# Reviewing a minibinder against a Corynebacterium S1 family peptidase

The binder covers a largely nonpolar surface of an S1 family peptidase from Corynebacterium, made of a stretch of strands and the loops beside it. It is a helical minibinder of 76 residues. All structures and changes in binding described here are predictions, not measurements.

Target sequence: MHPAVAGFDKHGNKVGITAAHCGGPGTPVASLDNTKAGRIGTVARIGYGDISVIKFNKDVQLTRNYGRVSINRLGGVIPATGQQICKTGISTGTSCGPMLAISGPMLVSHLCGSFGDSGAPVYTRGRLVGIVNGGLFNLPSCRTPLQGPLHAPTGGTAWSVIKADLDDNGGVGAGFRLP

Starting binder: NKKKKKEEEEKRDIEKRTEYLKQMMEAHENGDKEGFKKLAEENERELKKAPLKPDIFKIFSLMLLMIVAAFKKEFN

This is the structural model for those sequences.
């Protein structure tokens, strides 16, 4: 499992934010990219908006880079309908598409997202705006942009919702900032 | 339980909208241009009647618009 974004909290913890499929608090977390590292952290809690807050071990190195893309800003805007937004999986690459609407805690867009993209950062121009949850409405998933536009829209938990949850909780992840 | 009944009606309407989109996707994949157009017209008409929350209506309206626009580009 890979966190959608990594950084520090106000307590000095190394923190990852990802999708809520990792199990409950205390569940160990391992890197899919580096199986030799073993356990790299522990789920601290499940936040609302279907996100997991992970506390990393002190020896984990943090980065602003997600594949070939750097994320240098956290939120501060909500994408408008029609605005291009993108996601990048660590091993699945980058795809983009227009913002459609906000539905509850989710940004809903037509970017190409598949089952394996859960937890990926959603961003625009280096600014994190959300975290992928998956395809919506039980429509066929998008495996590649080359298959055309006839695929499920993608939902992602908005960063503004995640930030509010982290700060309101006050524990691991509060005051989240990029490394 | 008036709120719960409304939510069940909206869920049913979402399922109907989803089924129209699936049928349009199938028609497109099969090269059925006339079937695609007919389904798009039916979907648009039925969407206007559906008792959907504004955000859900907007998502389906924009999905329908984009799918129709893509069809025009592919079948010039």
């Amino acid at each position: 499992m890979h966190p959608a974004v990594a950084g520090f909290d106000k307590h000095g913890n190394k923190v990852g934010i990802t999708a809520a499929h990792c199990g409950g608090p205390g569940t160990p977390v391992a890197s899919l990219d580096n199986t030799k590292a073993g356990r790299i952290g522990t789920v601290a809690r499940i936040g609302y908006g279907d996100i997991s807050v992970i506390k990393f071990n002190k020896d984990v190195q943090l980065t602003r880079n997600y594949g070939r893309v750097s994320i240098n800003r956290l939120g501060g805007v909500i994408p408008a309908t029609g605005q291009q937004i993108c996601k990048t999986g660590i091993s699945t690459g980058t795809s983009c598409g227009p913002m459609l609407a906000i539905s509850g805690p989710m940004l809903v867009s037509h970017l190409c997202g598949s089952f394996g993209d859960s937890g990926a950062p959603v961003y625009t121009r280096g600014r994190l705006v959300g975290i992928v949850n998956g395809g919506l409405f039980n429509l066929p998933s998008c495996r590649t942009p080359l298959q055309g536009p006839l695929h499920a829209p993608t939902g992602g938990t908005a960063w503004s919702v995640i930030k509010a949850d982290l700060d309101d909780n006050g524990g691991v992840g509060a005051g989240f900032r990029l490394p | 339980n008036k709120k719960k009944k409304k939510e069940e009606e909206e869920k049913r309407d979402i399922e109907k909208r989803t089924e129209y989109l699936k049928q349009m996707m199938e028609a497109h994949e099969n090269g059925d241009k006339e079937g695609f157009k007919k389904l798009a017209e039916e979907n648009e008409r039925e969407l206007k009647k559906a008792p959907l929350k504004p955000d859900i209506f907007k998502i389906f309206s924009l999905m329908l618009l984009m799918i129709v626009a893509a069809f025009k580009k592919e079948f010039n």

At the start, the binder's first helix lies along the target's loops. Ile14 touches target Phe137, while Thr18, Leu21 and Lys22 gather around target Leu139, and Met25 and His28 reach target Leu150. The third helix runs from target Ser103 and Thr81, across Leu100 and His110, to Pro149. Each step mutates the running best, and the mutated positions are always the binder's.

## 1. Positions 11 and 67

Computationally, the binder carrying glutamine in place of Lys11 and phenylalanine in place of Ile67 binds far less well than the starting design. Lys11 has no steady target contact, whereas Ile67 rests on target Leu150. A rigid ring may be too bulky there, but the variant has no reliable pose in which to check this. The starting design remains the running best.

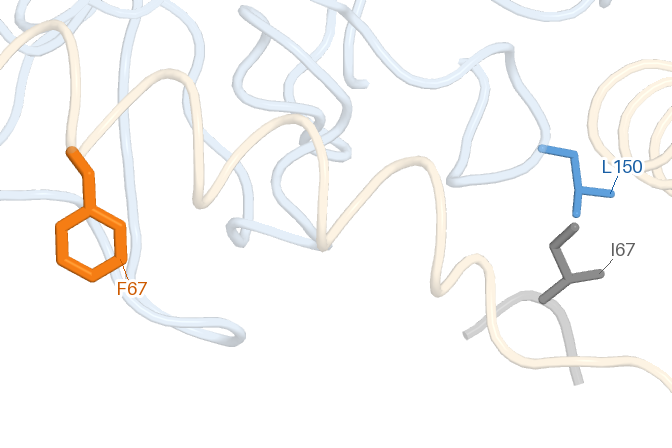
Phenylalanine (orange) in place of Ile67 (gray), overlaid on the earlier pose beside target Leu150 (blue). Only one of the repeated predictions is pictured each time, with dashes for its possible hydrogen bonds; some don't hold up in repeat predictions, and the text doesn't count them.

## 2. Positions 25, 55, 66 and 67

This step puts phenylalanine in place of Met25, glutamine in place of Asp55, and serine in place of both Met66 and Ile67. The predicted outcome is a large loss of affinity, and no dependable pose emerges.

In the running best, Met25 lies against target Pro140, Leu150 and His151, and Asp55 hydrogen-bonds to target Ser103. Met66 covers target Leu100 and His110, next to Ile67 on target Leu150. Two small polar serines would plausibly leave that surface poorly covered, though the four effects cannot be separated. None is kept.

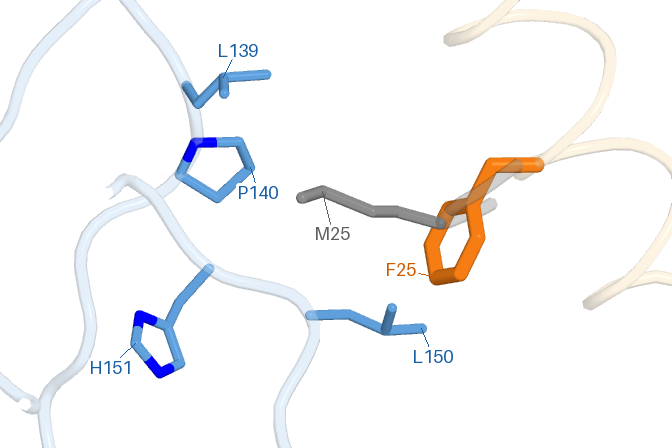
Phenylalanine in place of Met25, overlaid on the earlier pose with target Leu139, Pro140, Leu150 and His151.

## 3. Positions 55 and 63

For this binder, histidine in place of Asp55 with leucine in place of Met63 is predicted to hinder binding severely. Histidine changes the shape and charge of the group bonded to target Ser103. Leucine is shorter and less flexible than methionine, so it may fail to span target Leu100, His110 and Pro153. The model cannot place the variant with confidence, and both mutations are dropped.

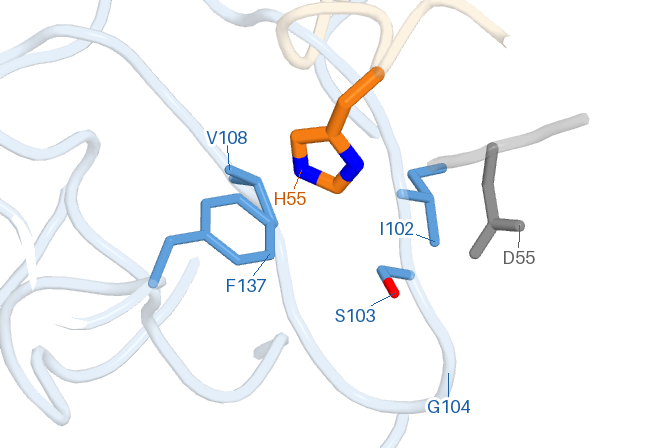
Histidine in place of Asp55, overlaid on the earlier pose near target Ile102, Ser103 and Gly104.

## 4. Positions 22 and 28

With glutamate in place of Lys22 and phenylalanine in place of His28, the computed call is much better. Phe28 keeps the histidine's contact with target Leu150, and its nonpolar ring is a natural partner for a leucine. Binder Thr18 also gains contact with target Phe137.

Glu22, however, loses the lysine's hydrogen bond to the backbone of target Asn138 and only grazes Leu139. That bond is evidently dispensable in this model, but the gain cannot be assigned to either mutation alone. Both enter the running best.

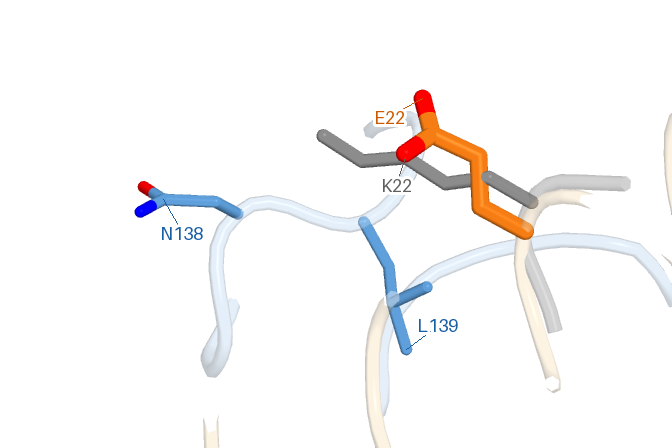
Glutamate in place of Lys22, beside target Asn138 and Leu139.

## 5. Positions 25 and 58

Phenylalanine in place of Met25 with glutamine in place of Lys58 yields a binder expected to grip the target more firmly than the running best. Phe25 gives up the methionine's contact with target Leu139 but stays on Pro140, Leu150 and His151, which suit a flat aromatic face.

Gln58 retains the hydrogen bond to target Thr81 and adds one to the backbone of Leu100. Its amide can both donate and accept, whereas lysine only donates. Binder Ile59 now also touches target Leu100, and Ile67 reaches target Pro149. The pair carries forward, so Phe25, part of the loss in step 2, is acceptable in different company.

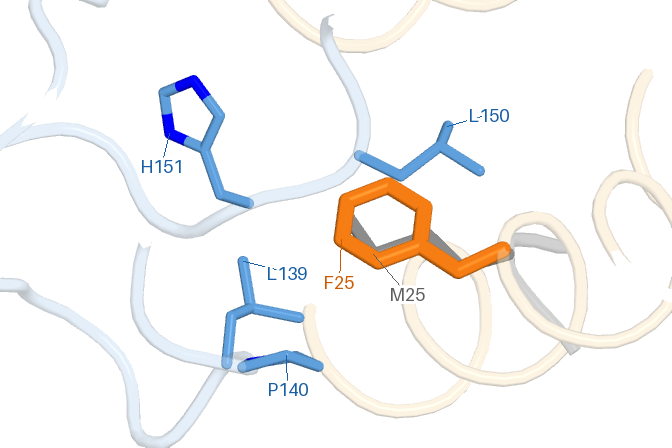
Phenylalanine in place of Met25, among target Leu139, Pro140, Leu150 and His151.

## 6. Positions 14 and 62

With phenylalanine in place of Ile14 and valine in place of Leu62, predicted affinity falls steeply. Ile14 sits on target Phe137 and Leu62 on target Leu100. The larger ring might crowd the first site, while valine, shorter and less suited to a helix, might fall short of the second. No trustworthy pose is available to decide, and neither mutation is kept.

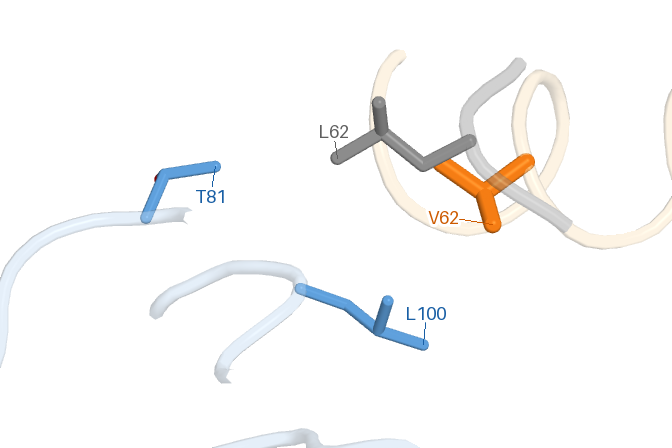
Valine in place of Leu62, near target Thr81 and Leu100.

## 7. Positions 60 and 63

In the model, the binder carrying tyrosine in place of Phe60 and phenylalanine in place of Met63 compares very unfavorably with the running best. Tyrosine adds a hydroxyl to the ring that meets target Phe137. Phenylalanine replaces a pliable chain lying among target Leu100, His110 and Pro153. Either could upset a close fit, but the variant's placement is too uncertain to tell. The running best stands.

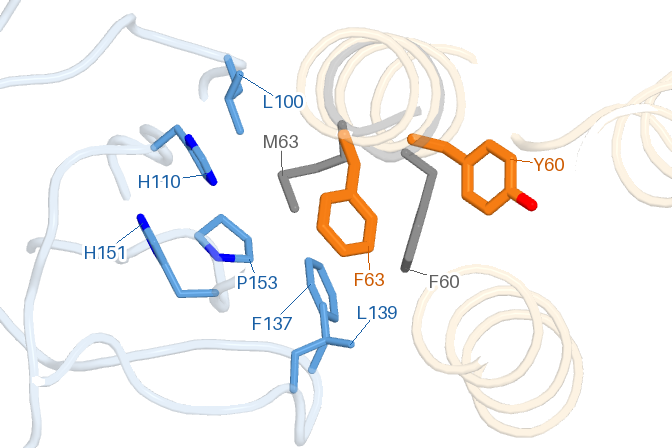
Tyrosine in place of Phe60 and phenylalanine in place of Met63, overlaid on the earlier pose with target Leu100, His110, Phe137 and Pro153.

## 8. Positions 18, 22, 41 and 70

This step puts serine in place of Thr18, lysine in place of Glu22, lysine in place of Glu41, and phenylalanine in place of Ala70. The predicted outcome is a gain of affinity.

Ala70 touches only target Pro149, but Phe70 spreads along the loop from Gln147 through Leu150. Ser18 trades packing against target Phe137 for a hydrogen bond to its backbone, while still touching Leu139. The restored Lys22 recovers its bond to the backbone of target Asn138 and its packing on Leu139. Position 41, on the second helix, has no steady target contact with either residue.

Elsewhere, binder Met66 gains target Pro149, both Met63 and Met66 leave target Leu100, and Glu29 leaves target Leu150. Wider loop coverage and the backbone bonds plausibly outweigh those losses, though no mutation is tested alone. All four carry forward.

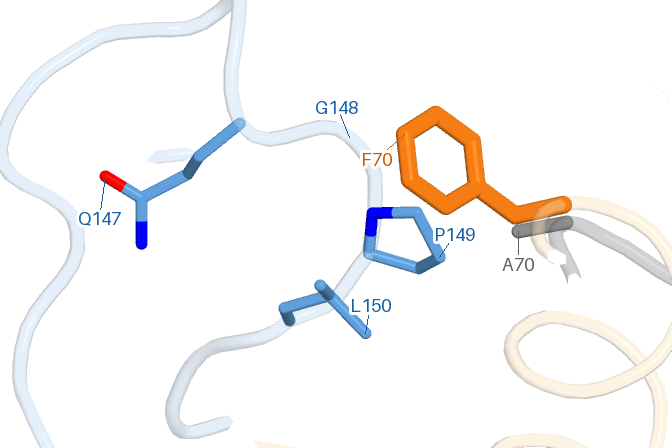
Phenylalanine in place of Ala70, along target Gln147, Gly148, Pro149 and Leu150.

## 9. Positions 55, 58, 63 and 67

Together, isoleucine in place of Asp55, valine in place of both Gln58 and Met63, and phenylalanine in place of Ile67 are expected to hinder binding greatly. The new side chains at 55 and 58 cannot hydrogen-bond to target Ser103, Thr81 or the Leu100 backbone. Valine at 63 has less reach toward target His110 and Pro153, and Phe67 adds bulk by target Pro149 and Leu150. With no credible pose, these remain possible causes only. The set is discarded.

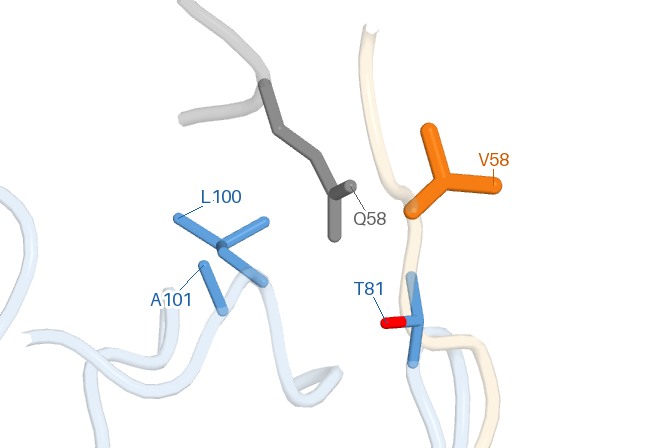
Valine in place of Gln58, overlaid on the earlier pose with target Thr81, Leu100 and Ala101.

## 10. Positions 18 and 25

For aspartate in place of Ser18 and tryptophan in place of Phe25, the computed call is far worse. Unlike serine, a charged aspartate cannot donate a hydrogen bond, and it would sit by the nonpolar target Phe137 and Leu139. Tryptophan may overfill the space among target Pro140, Leu150 and His151. The binding mode is left unresolved, and neither mutation is kept.

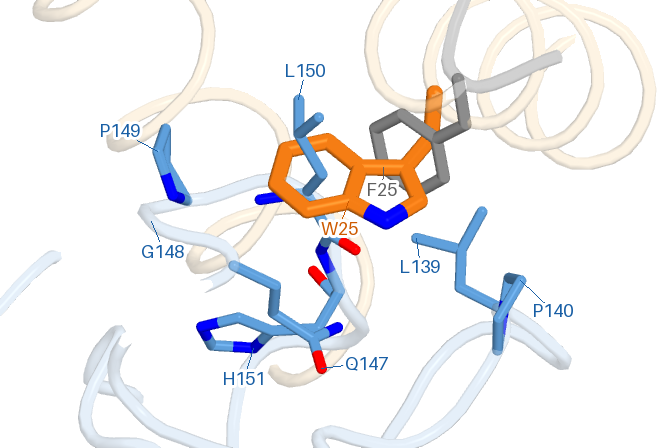
Tryptophan in place of Phe25, overlaid on the earlier pose near target Pro140, Leu150 and His151.

## 11. Positions 25 and 58

Methionine in place of Phe25 with isoleucine in place of Gln58 gives a binder predicted to hold the target far less firmly, with no reliable pose. Methionine fits against target Pro140, Leu150 and His151 in earlier designs. Suspicion therefore leans toward Ile58, which cannot bond to target Thr81 or the Leu100 backbone, though this step does not isolate it. The running best is unchanged.

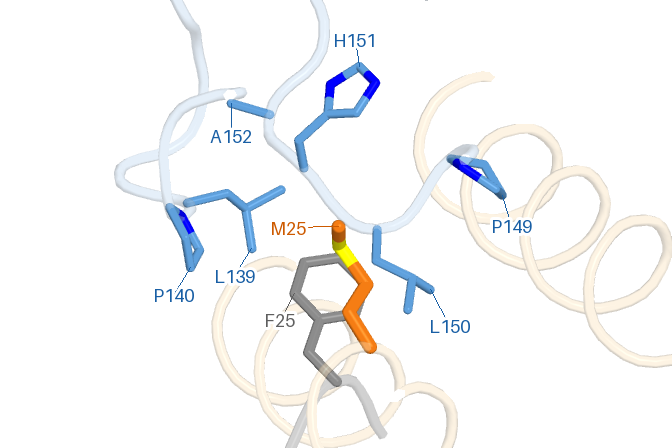
Methionine in place of Phe25, overlaid on the earlier pose near target Leu139, Pro140, Leu150 and His151.

## 12. Positions 56, 60, 62 and 70

With leucine in place of Ile56, methionine in place of Phe60, glutamate in place of Leu62, and alanine in place of Phe70, modelled affinity drops sharply. The first two reshape the packing around target Phe137. Glutamate brings a charge to target Leu100, and alanine is too small to cover the target's Gln147 to Leu150 loop. Earlier designs dock with Ala70, so it seems unlikely to explain alone why this one finds no settled pose. All four are dropped.

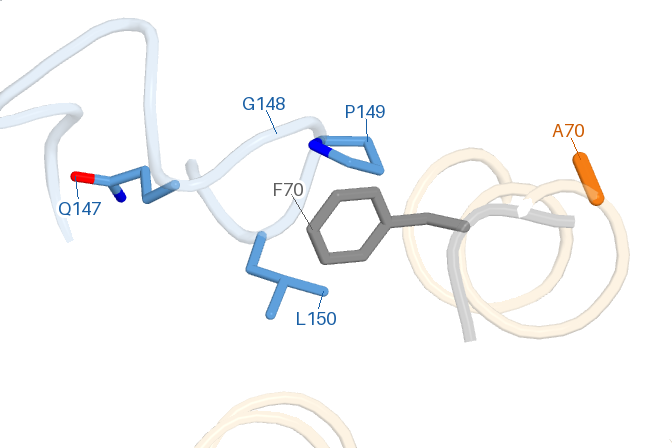
Alanine in place of Phe70, overlaid on the earlier pose with target Gln147, Gly148, Pro149 and Leu150.

## 13. Positions 25, 60, 62 and 70

Computationally, the binder carrying leucine in place of Phe25, tyrosine in place of Phe60, alanine in place of Leu62, and tryptophan in place of Phe70 binds much less well than the running best.

This variant does retain a pose. Leu25 loses target His151, Ala62 scarcely reaches target Leu100, and Trp70, despite its size, loses target Gln147. Tyr60 still meets target Phe137, so its hydroxyl can be accommodated here. Binder Ser18 slips off target Leu139 and Met66 off target Pro149, while Gln58 gains target Ala101 and Met63 regains target Leu100. Thinner packing at several sites probably underlies the loss, and nothing carries forward.

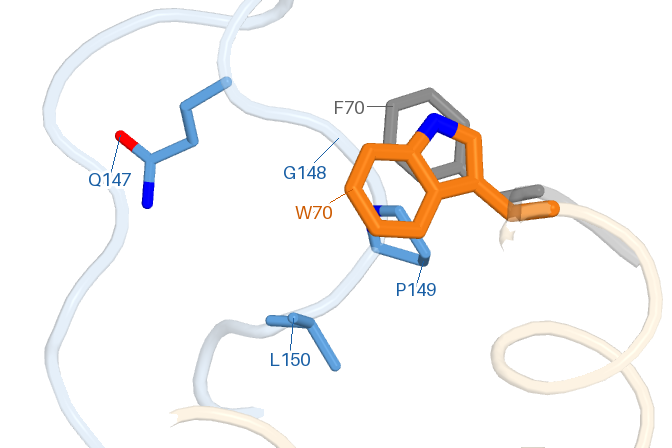
Tryptophan in place of Phe70, beside target Gln147, Gly148, Pro149 and Leu150.

## 14. Positions 56, 58, 60 and 67

This step puts tryptophan in place of Ile56, leucine in place of both Gln58 and Ile67, and valine in place of Phe60. The prediction is a large loss of affinity, without a convincing pose. Around target Phe137, one binder side chain grows considerably while another shrinks. Leu58 cannot make the glutamine's hydrogen bonds, and Leu67 changes the branching against target Pro149 and Leu150. Any of these could contribute, and none is kept.

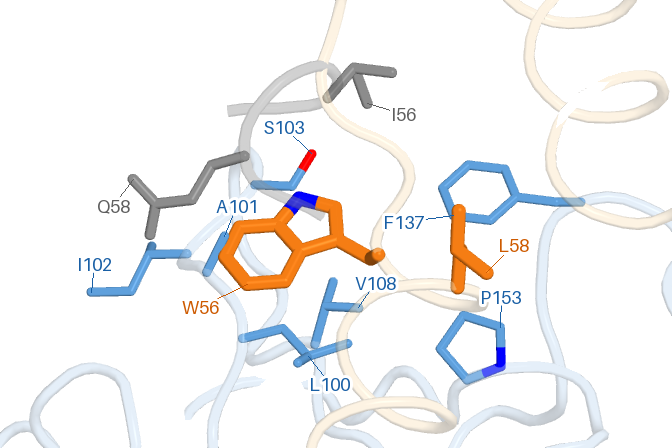
Leucine in place of Gln58 and tryptophan in place of Ile56, overlaid on the earlier pose near target Leu100, Ala101, Ser103 and Phe137.

## 15. Positions 25 and 60

For this binder, tyrosine in place of Phe25 with glutamine in place of Phe60 is computed to hinder binding badly. Both add polarity at packing sites: a hydroxyl near target Pro140, Leu150 and His151, and an amide against target Phe137. Burying such groups without partners is costly, though the pose is too uncertain to confirm this cause. Both are dropped.

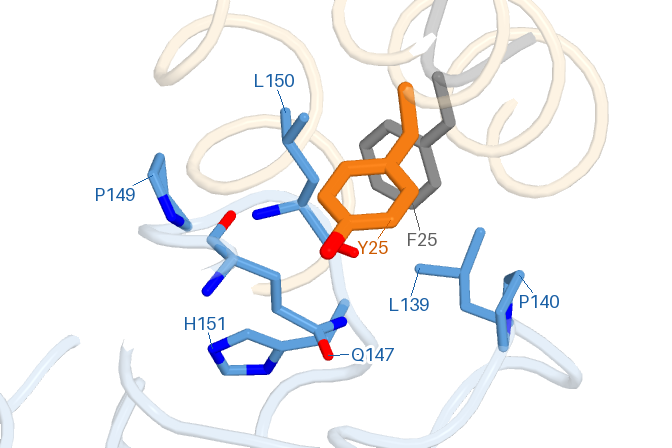
Tyrosine in place of Phe25, overlaid on the earlier pose near target Pro140, Leu150 and His151.

## What this target wants from a binder

The best design overall comes from step 8. It has a confidently modelled interface and is predicted to bind far better than the start. It differs from the start by Ser18, Phe25, Phe28, Lys41, Gln58 and Phe70.

Final binder: NKKKKKEEEEKRDIEKRSEYLKQMFEAFENGDKEGFKKLAKENERELKKAPLKPDIFQIFSLMLLMIVAFFKKEFN

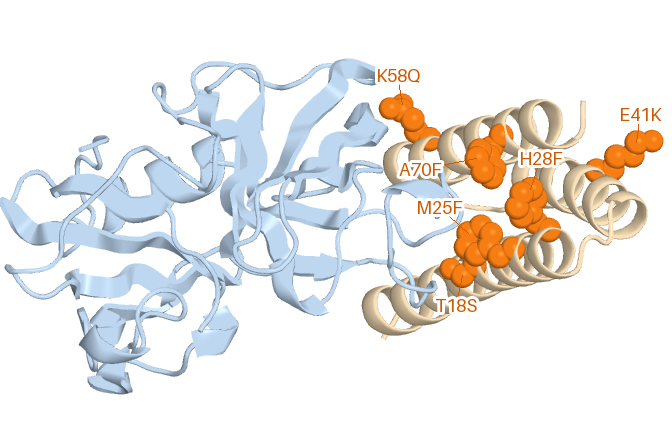
The final complex, with the target pale blue, the binder pale orange and the side chains that differ from the start as orange spheres.

The predictions favor phenylalanine at binder positions 25, 28 and 70, covering target Pro140 and the loop from Gln147 to His151, with Ile67 alongside. They also favor nonpolar packing elsewhere. Binder Ile14, Ile56, Ile59 and Phe60 surround target Phe137, Leu21 meets target Leu139, and Ile59 and Leu62 cover target Leu100. The flexible Met63 and Met66 both reach target His110.

Polar side chains are favored where they have partners. Binder Ser18 and Lys22 bond to the backbone of target Phe137 and Asn138, Asp55 to target Ser103, and Gln58 to target Thr81 and the Leu100 backbone. Of these, Lys22 is replaceable in at least one improved design.

The predictions argue against nonpolar residues at binder position 58, against replacing Asp55, Phe60, Leu62, Met63 or Ile67, and against rings larger than phenylalanine at 25 or 70. Because every step combines mutations, these are patterns across variants, and a residue that fares poorly in one combination may still suit another.